The target was the bacterial small ribosomal subunit protein bS20.

Target sequence: MPHHKSAEKRVKTNEQRRQRNVAAKSRLRHALKTVRGATTRAQAEAAYREAVSVLDRTASKGIIKRETADRHKARLALFCQKLPS

Starting antibody Fv, with each chain numbered sequentially: VH: DVQLQESGPSLVKPSQTLSLTCSVTGDTSSSNMVSWIRKFPGNRLEYMGFVSASDKAYYNPSLKSRISITRDTSKNQYYLDLNSVTTEDTATYYCANDLGEYWGQGTLVTVSA VL: DIVLTQSPATLSVTPGNSVSLSCRASQSIIFDLHWYQQKSHESPRLLIKYADELDSGIPSRFSGSGSGTDFTLSINSVETEDFGMYFCQQFLHSPDTFGGGTKLEIK

Modelled complex:
Amino acid sequence: MPHHKSAEKRVKTNEQRRQRNVAAKSRLRHALKTVRGATTRAQAEAAYREAVSVLDRTASKGIIKRETADRHKARLALFCQKLPS
Amino acid sequence: DVQLQESGPSLVKPSQTLSLTCSVTGDTSSSNMVSWIRKFPGNRLEYMGFVSASDKAYYNPSLKSRISITRDTSKNQYYLDLNSVTTEDTATYYCANDLGEYWGQGTLVTVSA
Amino acid sequence: DIVLTQSPATLSVTPGNSVSLSCRASQSIIFDLHWYQQKSHESPRLLIKYADELDSGIPSRFSGSGSGTDFTLSINSVETEDFGMYFCQQFLHSPDTFGGGTKLEIK
Repeated sequence: MPHHKSAEKRVKTNEQRRQRNVAAKSRLRHALKTVRGATTRAQAEAAYREAVSVLDRTASKGIIKRETADRHKARLALFCQKLPS
Repeated sequence: DVQLQESGPSLVKPSQTLSLTCSVTGDTSSSNMVSWIRKFPGNRLEYMGFVSASDKAYYNPSLKSRISITRDTSKNQYYLDLNSVTTEDTATYYCANDLGEYWGQGTLVTVSA
Repeated sequence: DIVLTQSPATLSVTPGNSVSLSCRASQSIIFDLHWYQQKSHESPRLLIKYADELDSGIPSRFSGSGSGTDFTLSINSVETEDFGMYFCQQFLHSPDTFGGGTKLEIK
């Protein structure tokens, strides 16, 4: 049955996309928490560079808007500035 | 630490402009993005907008035609103007840093003829 | 706009008992959610940042959990100073929005 196989493929493809988005959101959460868990400015700034990369990739995938990524970057930059050197 | 304090009139007549000032003191290098929030009678909170460190303002679309948020970095002051007020704008107005760590005491503004 | 639905609207509790407050978003906000406490005639007080990070100076009996659309604020062994209003705020999607609040009151 052509309709059965087409419907089955669409369900599988949608689930693969959903799972990739879940993984991307988890990587984003981890990258942001790594910055916020730092206790020195040097430690935080090293994690910040990775978080910026993850934010940019997550926005390019359409999972978050570019405006959202930029707001996160600004808040993390302020966090780094508040830490002792 | 950072301290924020709202100031301005407590009574405004309908159709006038509500103008408030948020004065920021203390370690101001860590609080260069300030938001305005208001609380209506009945405990409903509304985010009004913020101004960034680069002087770009972001407004709640429900207020966009009436609201202006600006700042004077030399005075560490942030300004809210809300035009053409009605009695429905009666609320307690707060300023806060963007992350929400520090809030002003709030100022009740009553709009009444 | 993202609607945040807080439940219950009112929660009556005897001091010493534990409670959980719910905030549900109308679409995913990932983890961009803050929890605030507000007592009568006071300004909001930030409790929990980014869904699960305790703000500095907040007692450890407060904790947050959740991601996506379902979020929980937990208070272990409620104390008399904990009574008041609790609000959630999302800041992923413009404009920022707040939930309608949960009133925590003495039973």

All structures and binding effects here were computed rather than measured, and could be mistaken.

## Candidate 1: light Asp52 and Phe91

Predicted affinity fell sharply from the starting design after mutating light Asp52 to Glu and light Phe91 to Glu. The aspartate had formed salt bridges with target Arg29 and Lys33, and the phenylalanine had rested against target Arg75. The new complex could not be modelled reliably, leaving its contacts unknown, and neither mutation could be blamed alone. The starting design remained the parent sequence.

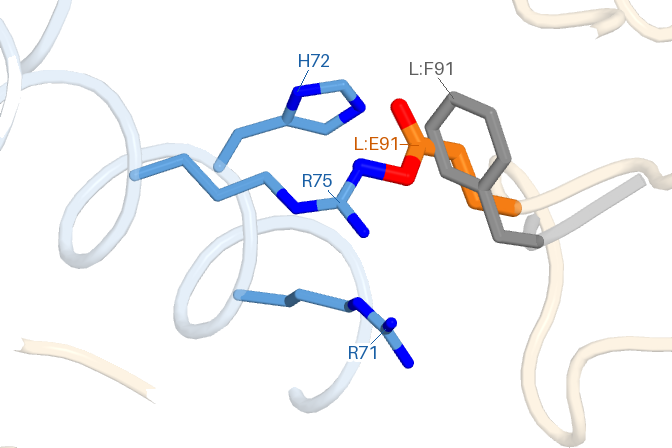
Light Phe91 to Glu near target Arg71, His72 and Arg75, with the old side chain gray, the new one orange and target residues blue. Throughout, dashed lines are the polar contacts of just the one model drawn; the text goes by what most predictions agree on, which may be fewer bonds.

## Candidate 2: light Phe91

With light Phe91 to Gln, the modelled interface became stronger. Packing against target Arg75 gave way to a hydrogen bond with it, while heavy Glu101 lost its salt bridge to target Lys82. An amide can accept a hydrogen bond from arginine, which plausibly offered more than the phenyl ring had. This candidate became the parent sequence.

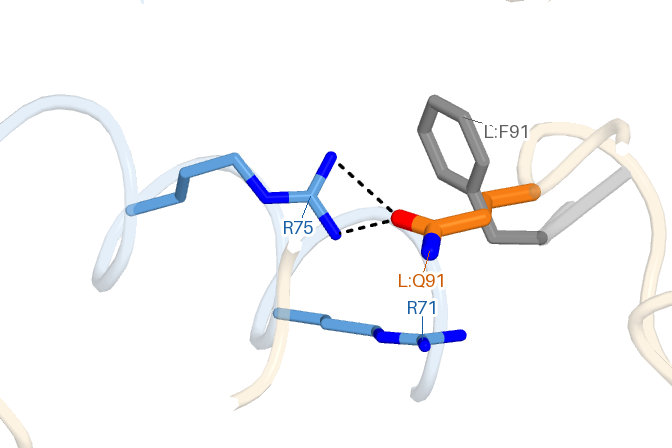
Light Phe91 to Gln beside target Arg71 and Arg75.

## Candidate 3: heavy Ser52

Heavy Ser52 to Tyr greatly lowered predicted binding. The serine had made no lasting target contact, and the tyrosine only grazed target Asp70. The ring may have been too bulky, but the contacts did not explain so large a loss. The mutation was dropped.

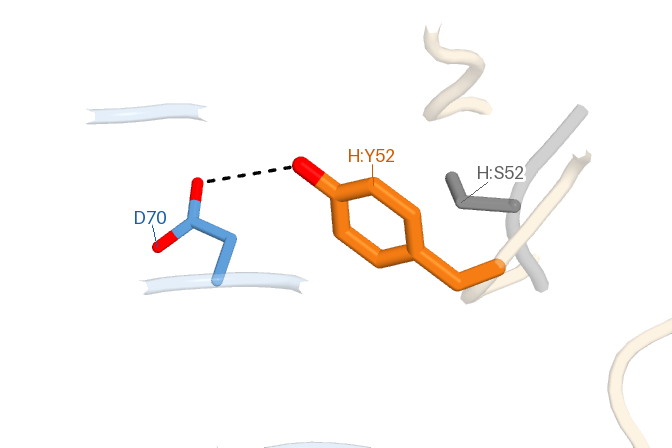
Heavy Ser52 to Tyr beside target Asp70.

## Candidate 4: light Leu92

Computed affinity rose over the parent sequence following light Leu92 to His. Both residues lay against target Ile64 and made a backbone hydrogen bond with target Thr68, so the differences were elsewhere. Light Phe31 gained packing with target Leu28, and light Tyr50 gained a backbone hydrogen bond with target Arg29 and packing with target His72.

Light Ile30 and Phe31 lost contact with target Arg29 and Lys33, respectively, and light Lys49 no longer sat near the like charge of target Arg36. The benefit may therefore have come from a resettling of the light chain. The histidine was carried forward.

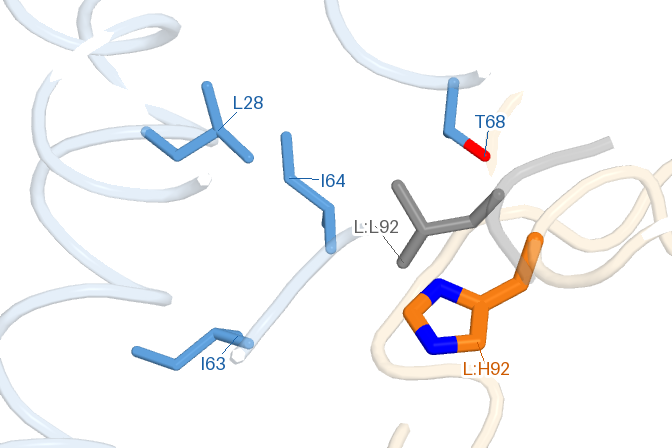
Light Leu92 to His among target Leu28, Ile63, Ile64 and Thr68.

## Candidate 5: light Asp96

Under light Asp96 to Phe, the predicted interface weakened. This CDR-L3 position exchanged its salt bridge with target Arg71 for packing. Heavy Tyr47 lost its hydrogen bond to that arginine, and heavy Met33 came away from target Ala74 and Arg75. New contacts, from heavy Asp98 to target Arg75 and light Gln91 to target Arg71, apparently did not compensate. The aspartate stayed.

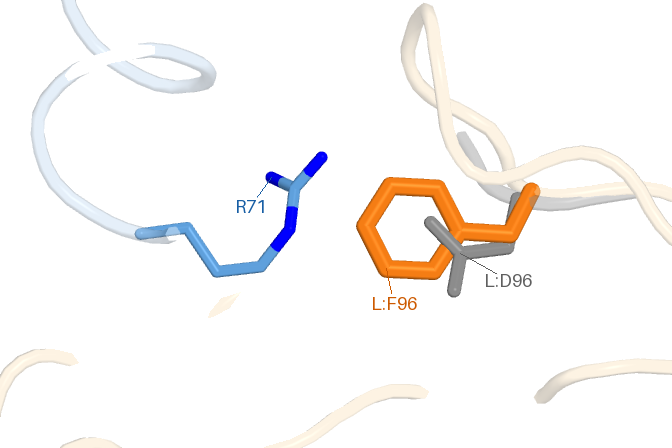
Light Asp96 to Phe beside target Arg71.

## Candidate 6: heavy Ser29

Heavy Ser29 to Ile kept predicted binding about steady. The serine in CDR-H1 had only brushed target Leu78, and the isoleucine found no stable partner, suggesting that the added hydrophobic surface went unused. The parent sequence was retained.

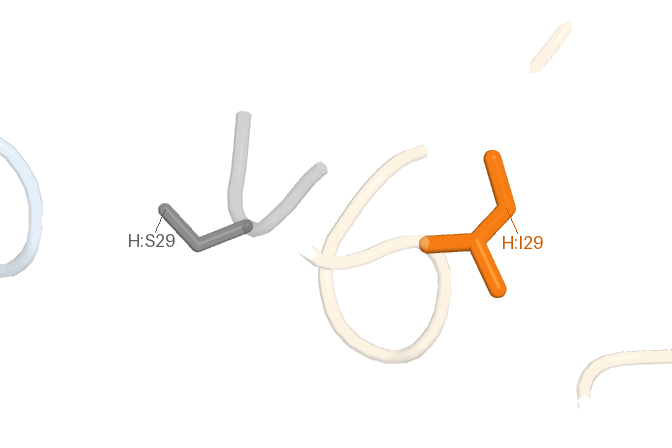
Heavy Ser29 to Ile, with the old binder overlaid on the new pose and no target residue near enough to draw.

## Candidate 7: heavy Asn32 and light Phe31

Expected affinity decreased after heavy Asn32 to Leu and light Phe31 to Tyr. The heavy position gave up only a marginal contact with target Leu78. In CDR-L1, the phenylalanine had lain across target Leu28, Arg29 and Leu32, whereas tyrosine kept only the arginine. Light Tyr50 also lost its backbone hydrogen bond with target Arg29. A hydroxyl may suit this leucine patch poorly, although neither mutation was tested alone. Both were discarded.

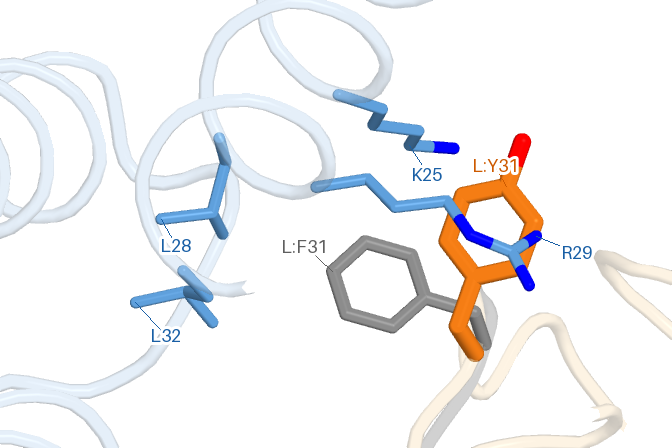
Light Phe31 to Tyr among target Lys25, Leu28, Arg29 and Leu32.

## Candidate 8: light Asp96

With light Asp96 to Glu, the computed interface became far weaker. The aspartate had paired with target Arg71, but the glutamate variant gave no trustworthy structure for comparison. Since the charge was unchanged, the result suggested that side-chain length and geometry mattered here too. The mutation was not kept.

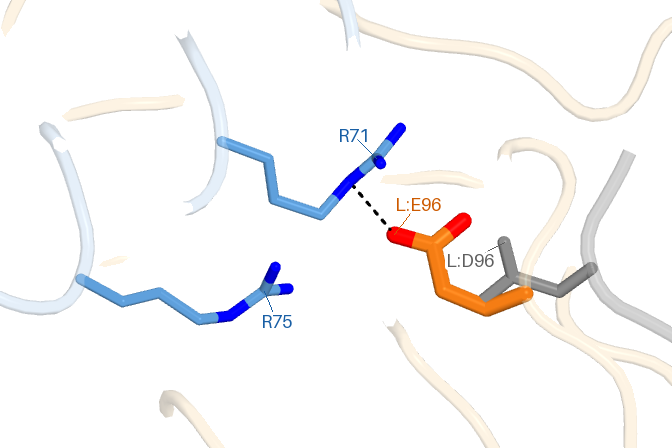
Light Asp96 to Glu near target Arg71 and Arg75.

## Candidate 9: heavy Met33 and light Asp96

Together, heavy Met33 to His and light Asp96 to Asn lowered predicted binding steeply. The methionine had packed against target Ala74 and Arg75, while histidine held no steady contact. The neutral asparagine scarcely reached target Arg71, which lost its salt bridges to light Asp96 and heavy Asp98 and its hydrogen bond to heavy Tyr47, though it gained a backbone hydrogen bond with light Gln91. Disruption of this network was a likely cause, but each mutation's share was unresolved. Neither was carried forward.

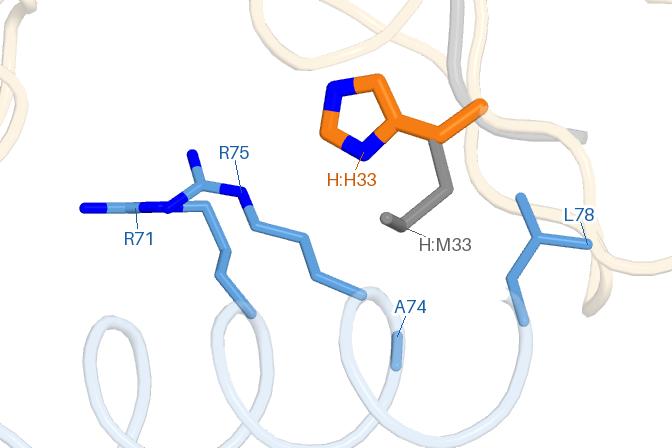
Heavy Met33 to His near target Arg71, Ala74, Arg75 and Leu78.

## Candidate 10: heavy Val34 and light Asp55

Modelled affinity was roughly maintained following heavy Val34 to Ile and light Asp55 to Glu. Neither position engaged the target consistently before or after, which probably explained why these conservative mutations were tolerated. The parent sequence stayed unchanged.

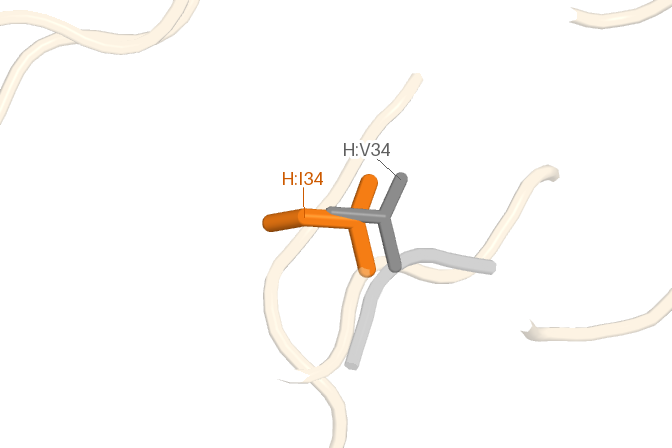
Heavy Val34 to Ile, with no target residue close enough to show.

## Candidate 11: heavy Asn32

Under heavy Asn32 to Ser, the predicted interface became neither clearly stronger nor weaker. Both small polar side chains merely skimmed target Leu78, so little seemed to depend on the choice between them. The asparagine was retained.

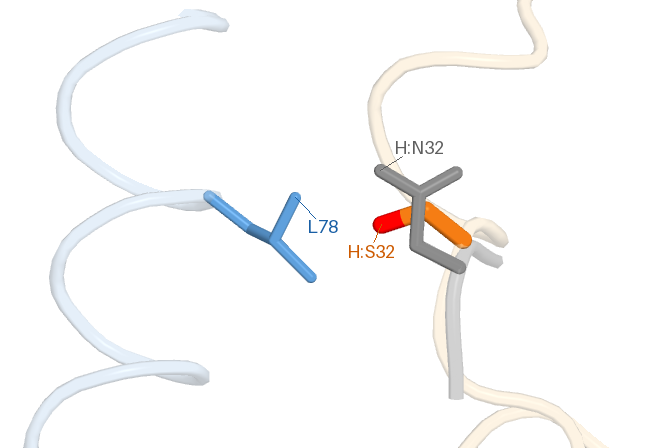
Heavy Asn32 to Ser beside target Leu78.

## Candidate 12: light Tyr50

Light Tyr50 to Glu greatly reduced computed binding. This CDR-L2 tyrosine had packed against target Arg36 and His72 and hydrogen-bonded to target Arg75. Glutamate preserved the backbone hydrogen bond with target Arg29 and the packing with target Arg36, even adding a salt bridge to the latter, but no longer reached target His72 or Arg75. Nearby, light Glu53 shifted its packing from target Lys33 to Arg36. The tyrosine's span across the site appeared to be worth more than another charge pair, and it stayed.

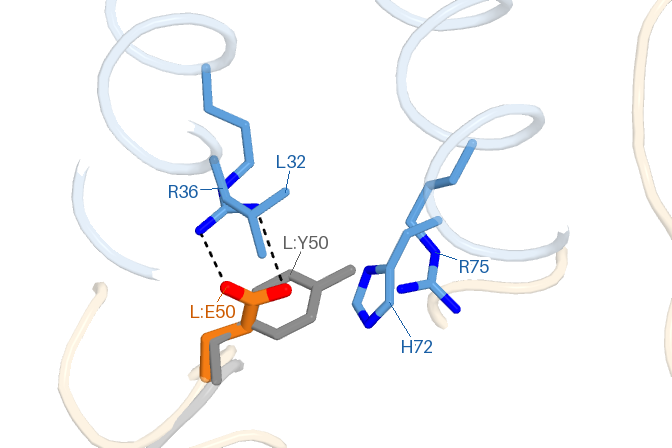
Light Tyr50 to Glu among target Leu32, Arg36, His72 and Arg75.

## Candidate 13: heavy Asp98

Predicted affinity dropped far below that of the parent sequence after heavy Asp98 to Tyr. The CDR-H3 aspartate had lain against target Arg71 and formed salt bridges with it and target Arg75. No dependable arrangement emerged for the tyrosine variant, but a bulky neutral ring presumably could not replace a compact acid beside these arginines. The mutation was rejected.

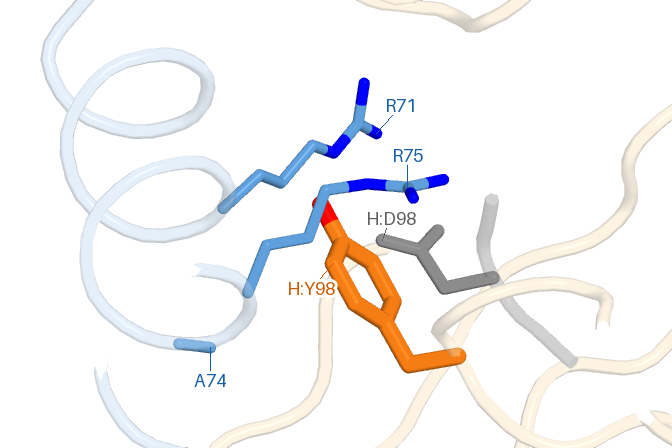
Heavy Asp98 to Tyr near target Arg71, Ala74 and Arg75.

## Candidate 14: light Gln91

With light Gln91 to Trp, the modelled interface remained about as strong. The hydrogen bond to target Arg75 was replaced by packing across target Arg71, His72 and Arg75. Among other shifts, heavy Glu101 and light Glu53 gained salt bridges to target Lys82 and Lys33, respectively, while heavy Tyr47 lost its bond to target Arg71 and heavy Met33 left target Arg75. Gains and losses seemed to cancel, and the glutamine was kept.

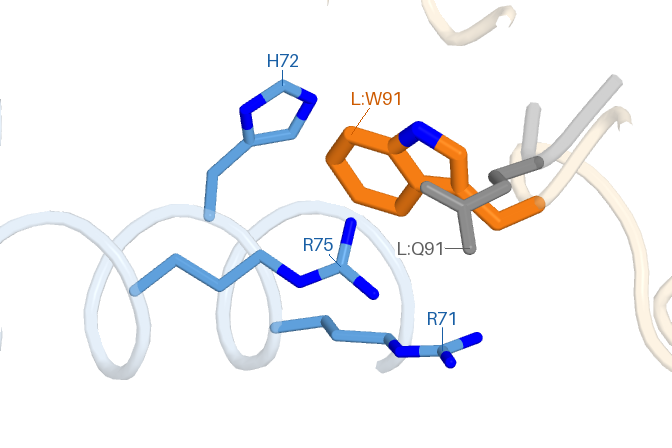
Light Gln91 to Trp beside target Arg71, His72 and Arg75.

## Candidate 15: light His93 and Ser94

Light His93 to Asp with light Ser94 to Leu raised predicted binding. The aspartate preserved the histidine's packing against target Lys65 and added a salt bridge to that loop residue. The leucine settled against target Glu67, where serine had lacked a steady contact, while heavy Met33 lost its packing with target Arg75. Charge pairing, added contact surface or both could have accounted for the gain. Both mutations were carried forward.

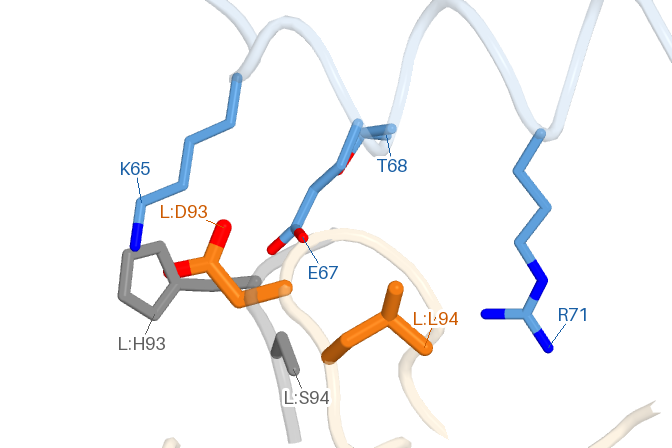
Light His93 to Asp and light Ser94 to Leu near target Lys65, Glu67, Thr68 and Arg71.

## Candidate 16: heavy Ser31 and light Asp96

Computed affinity fell sharply from the new parent sequence following heavy Ser31 to Ile and light Asp96 to Ser. The heavy position lost its backbone hydrogen bond with target Lys82, the light position lost its salt bridge with target Arg71, and neither replacement held a contact. Heavy Asp27, Met33 and Tyr47 also let go of target Lys82, Ala74 and Arg71, respectively, although heavy Asn32 and Asp98 gained some packing. Earlier results made the removal of light Asp96 a likely contributor, without clearing the heavy mutation. Both were dropped.

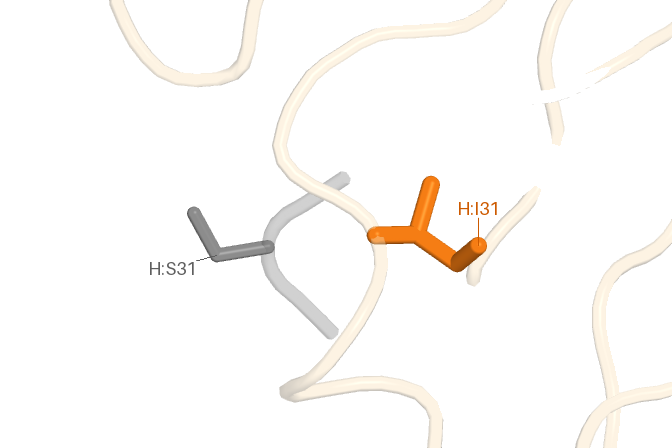
Heavy Ser31 to Ile, with the old binder superimposed on the new pose and no target residue within drawing range.

## The final design and the target's preferences

Candidate 15 was the best overall, with far stronger predicted binding than the start and a confidently modelled interface. Its mutations all lay in CDR-L3: light Phe91 to Gln, Leu92 to His, His93 to Asp and Ser94 to Leu.

Final sequence: VH: DVQLQESGPSLVKPSQTLSLTCSVTGDTSSSNMVSWIRKFPGNRLEYMGFVSASDKAYYNPSLKSRISITRDTSKNQYYLDLNSVTTEDTATYYCANDLGEYWGQGTLVTVSA VL: DIVLTQSPATLSVTPGNSVSLSCRASQSIIFDLHWYQQKSHESPRLLIKYADELDSGIPSRFSGSGSGTDFTLSINSVETEDFGMYFCQQQHDLPDTFGGGTKLEIK

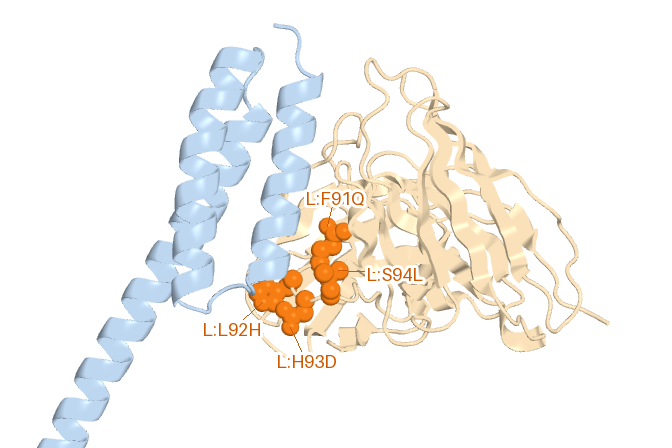
The whole final complex, with the target pale blue, the binder pale orange and side chains that differ from the start as orange spheres.

The predictions favored short, precisely placed acids against this basic, mostly helical surface. Light Asp96 and heavy Asp98 appeared to anchor the interface at target Arg71, with the heavy aspartate also holding target Arg75. They also favored tyrosine at light 50, reaching from target Arg36 to His72 and Arg75, and, less certainly, a nonpolar ring at light 31 against target Leu28 and Leu32.

The room for predicted improvement lay in CDR-L3. Light 91 suited a glutamine bonding to target Arg75, with a broadly packing tryptophan about equal, and light 92 suited histidine over leucine. An acid at light 93 facing target Lys65 and a leucine at light 94 against target Glu67 were favored as a pair.

The mutations tried at heavy 29, heavy 34 and light 55, and serine at heavy 32, made little difference. The predictions argued against tyrosine at heavy 52, against trading light Tyr50 for an acid simply because the target is basic, and against replacing either anchoring aspartate, even with glutamate in the case of light Asp96.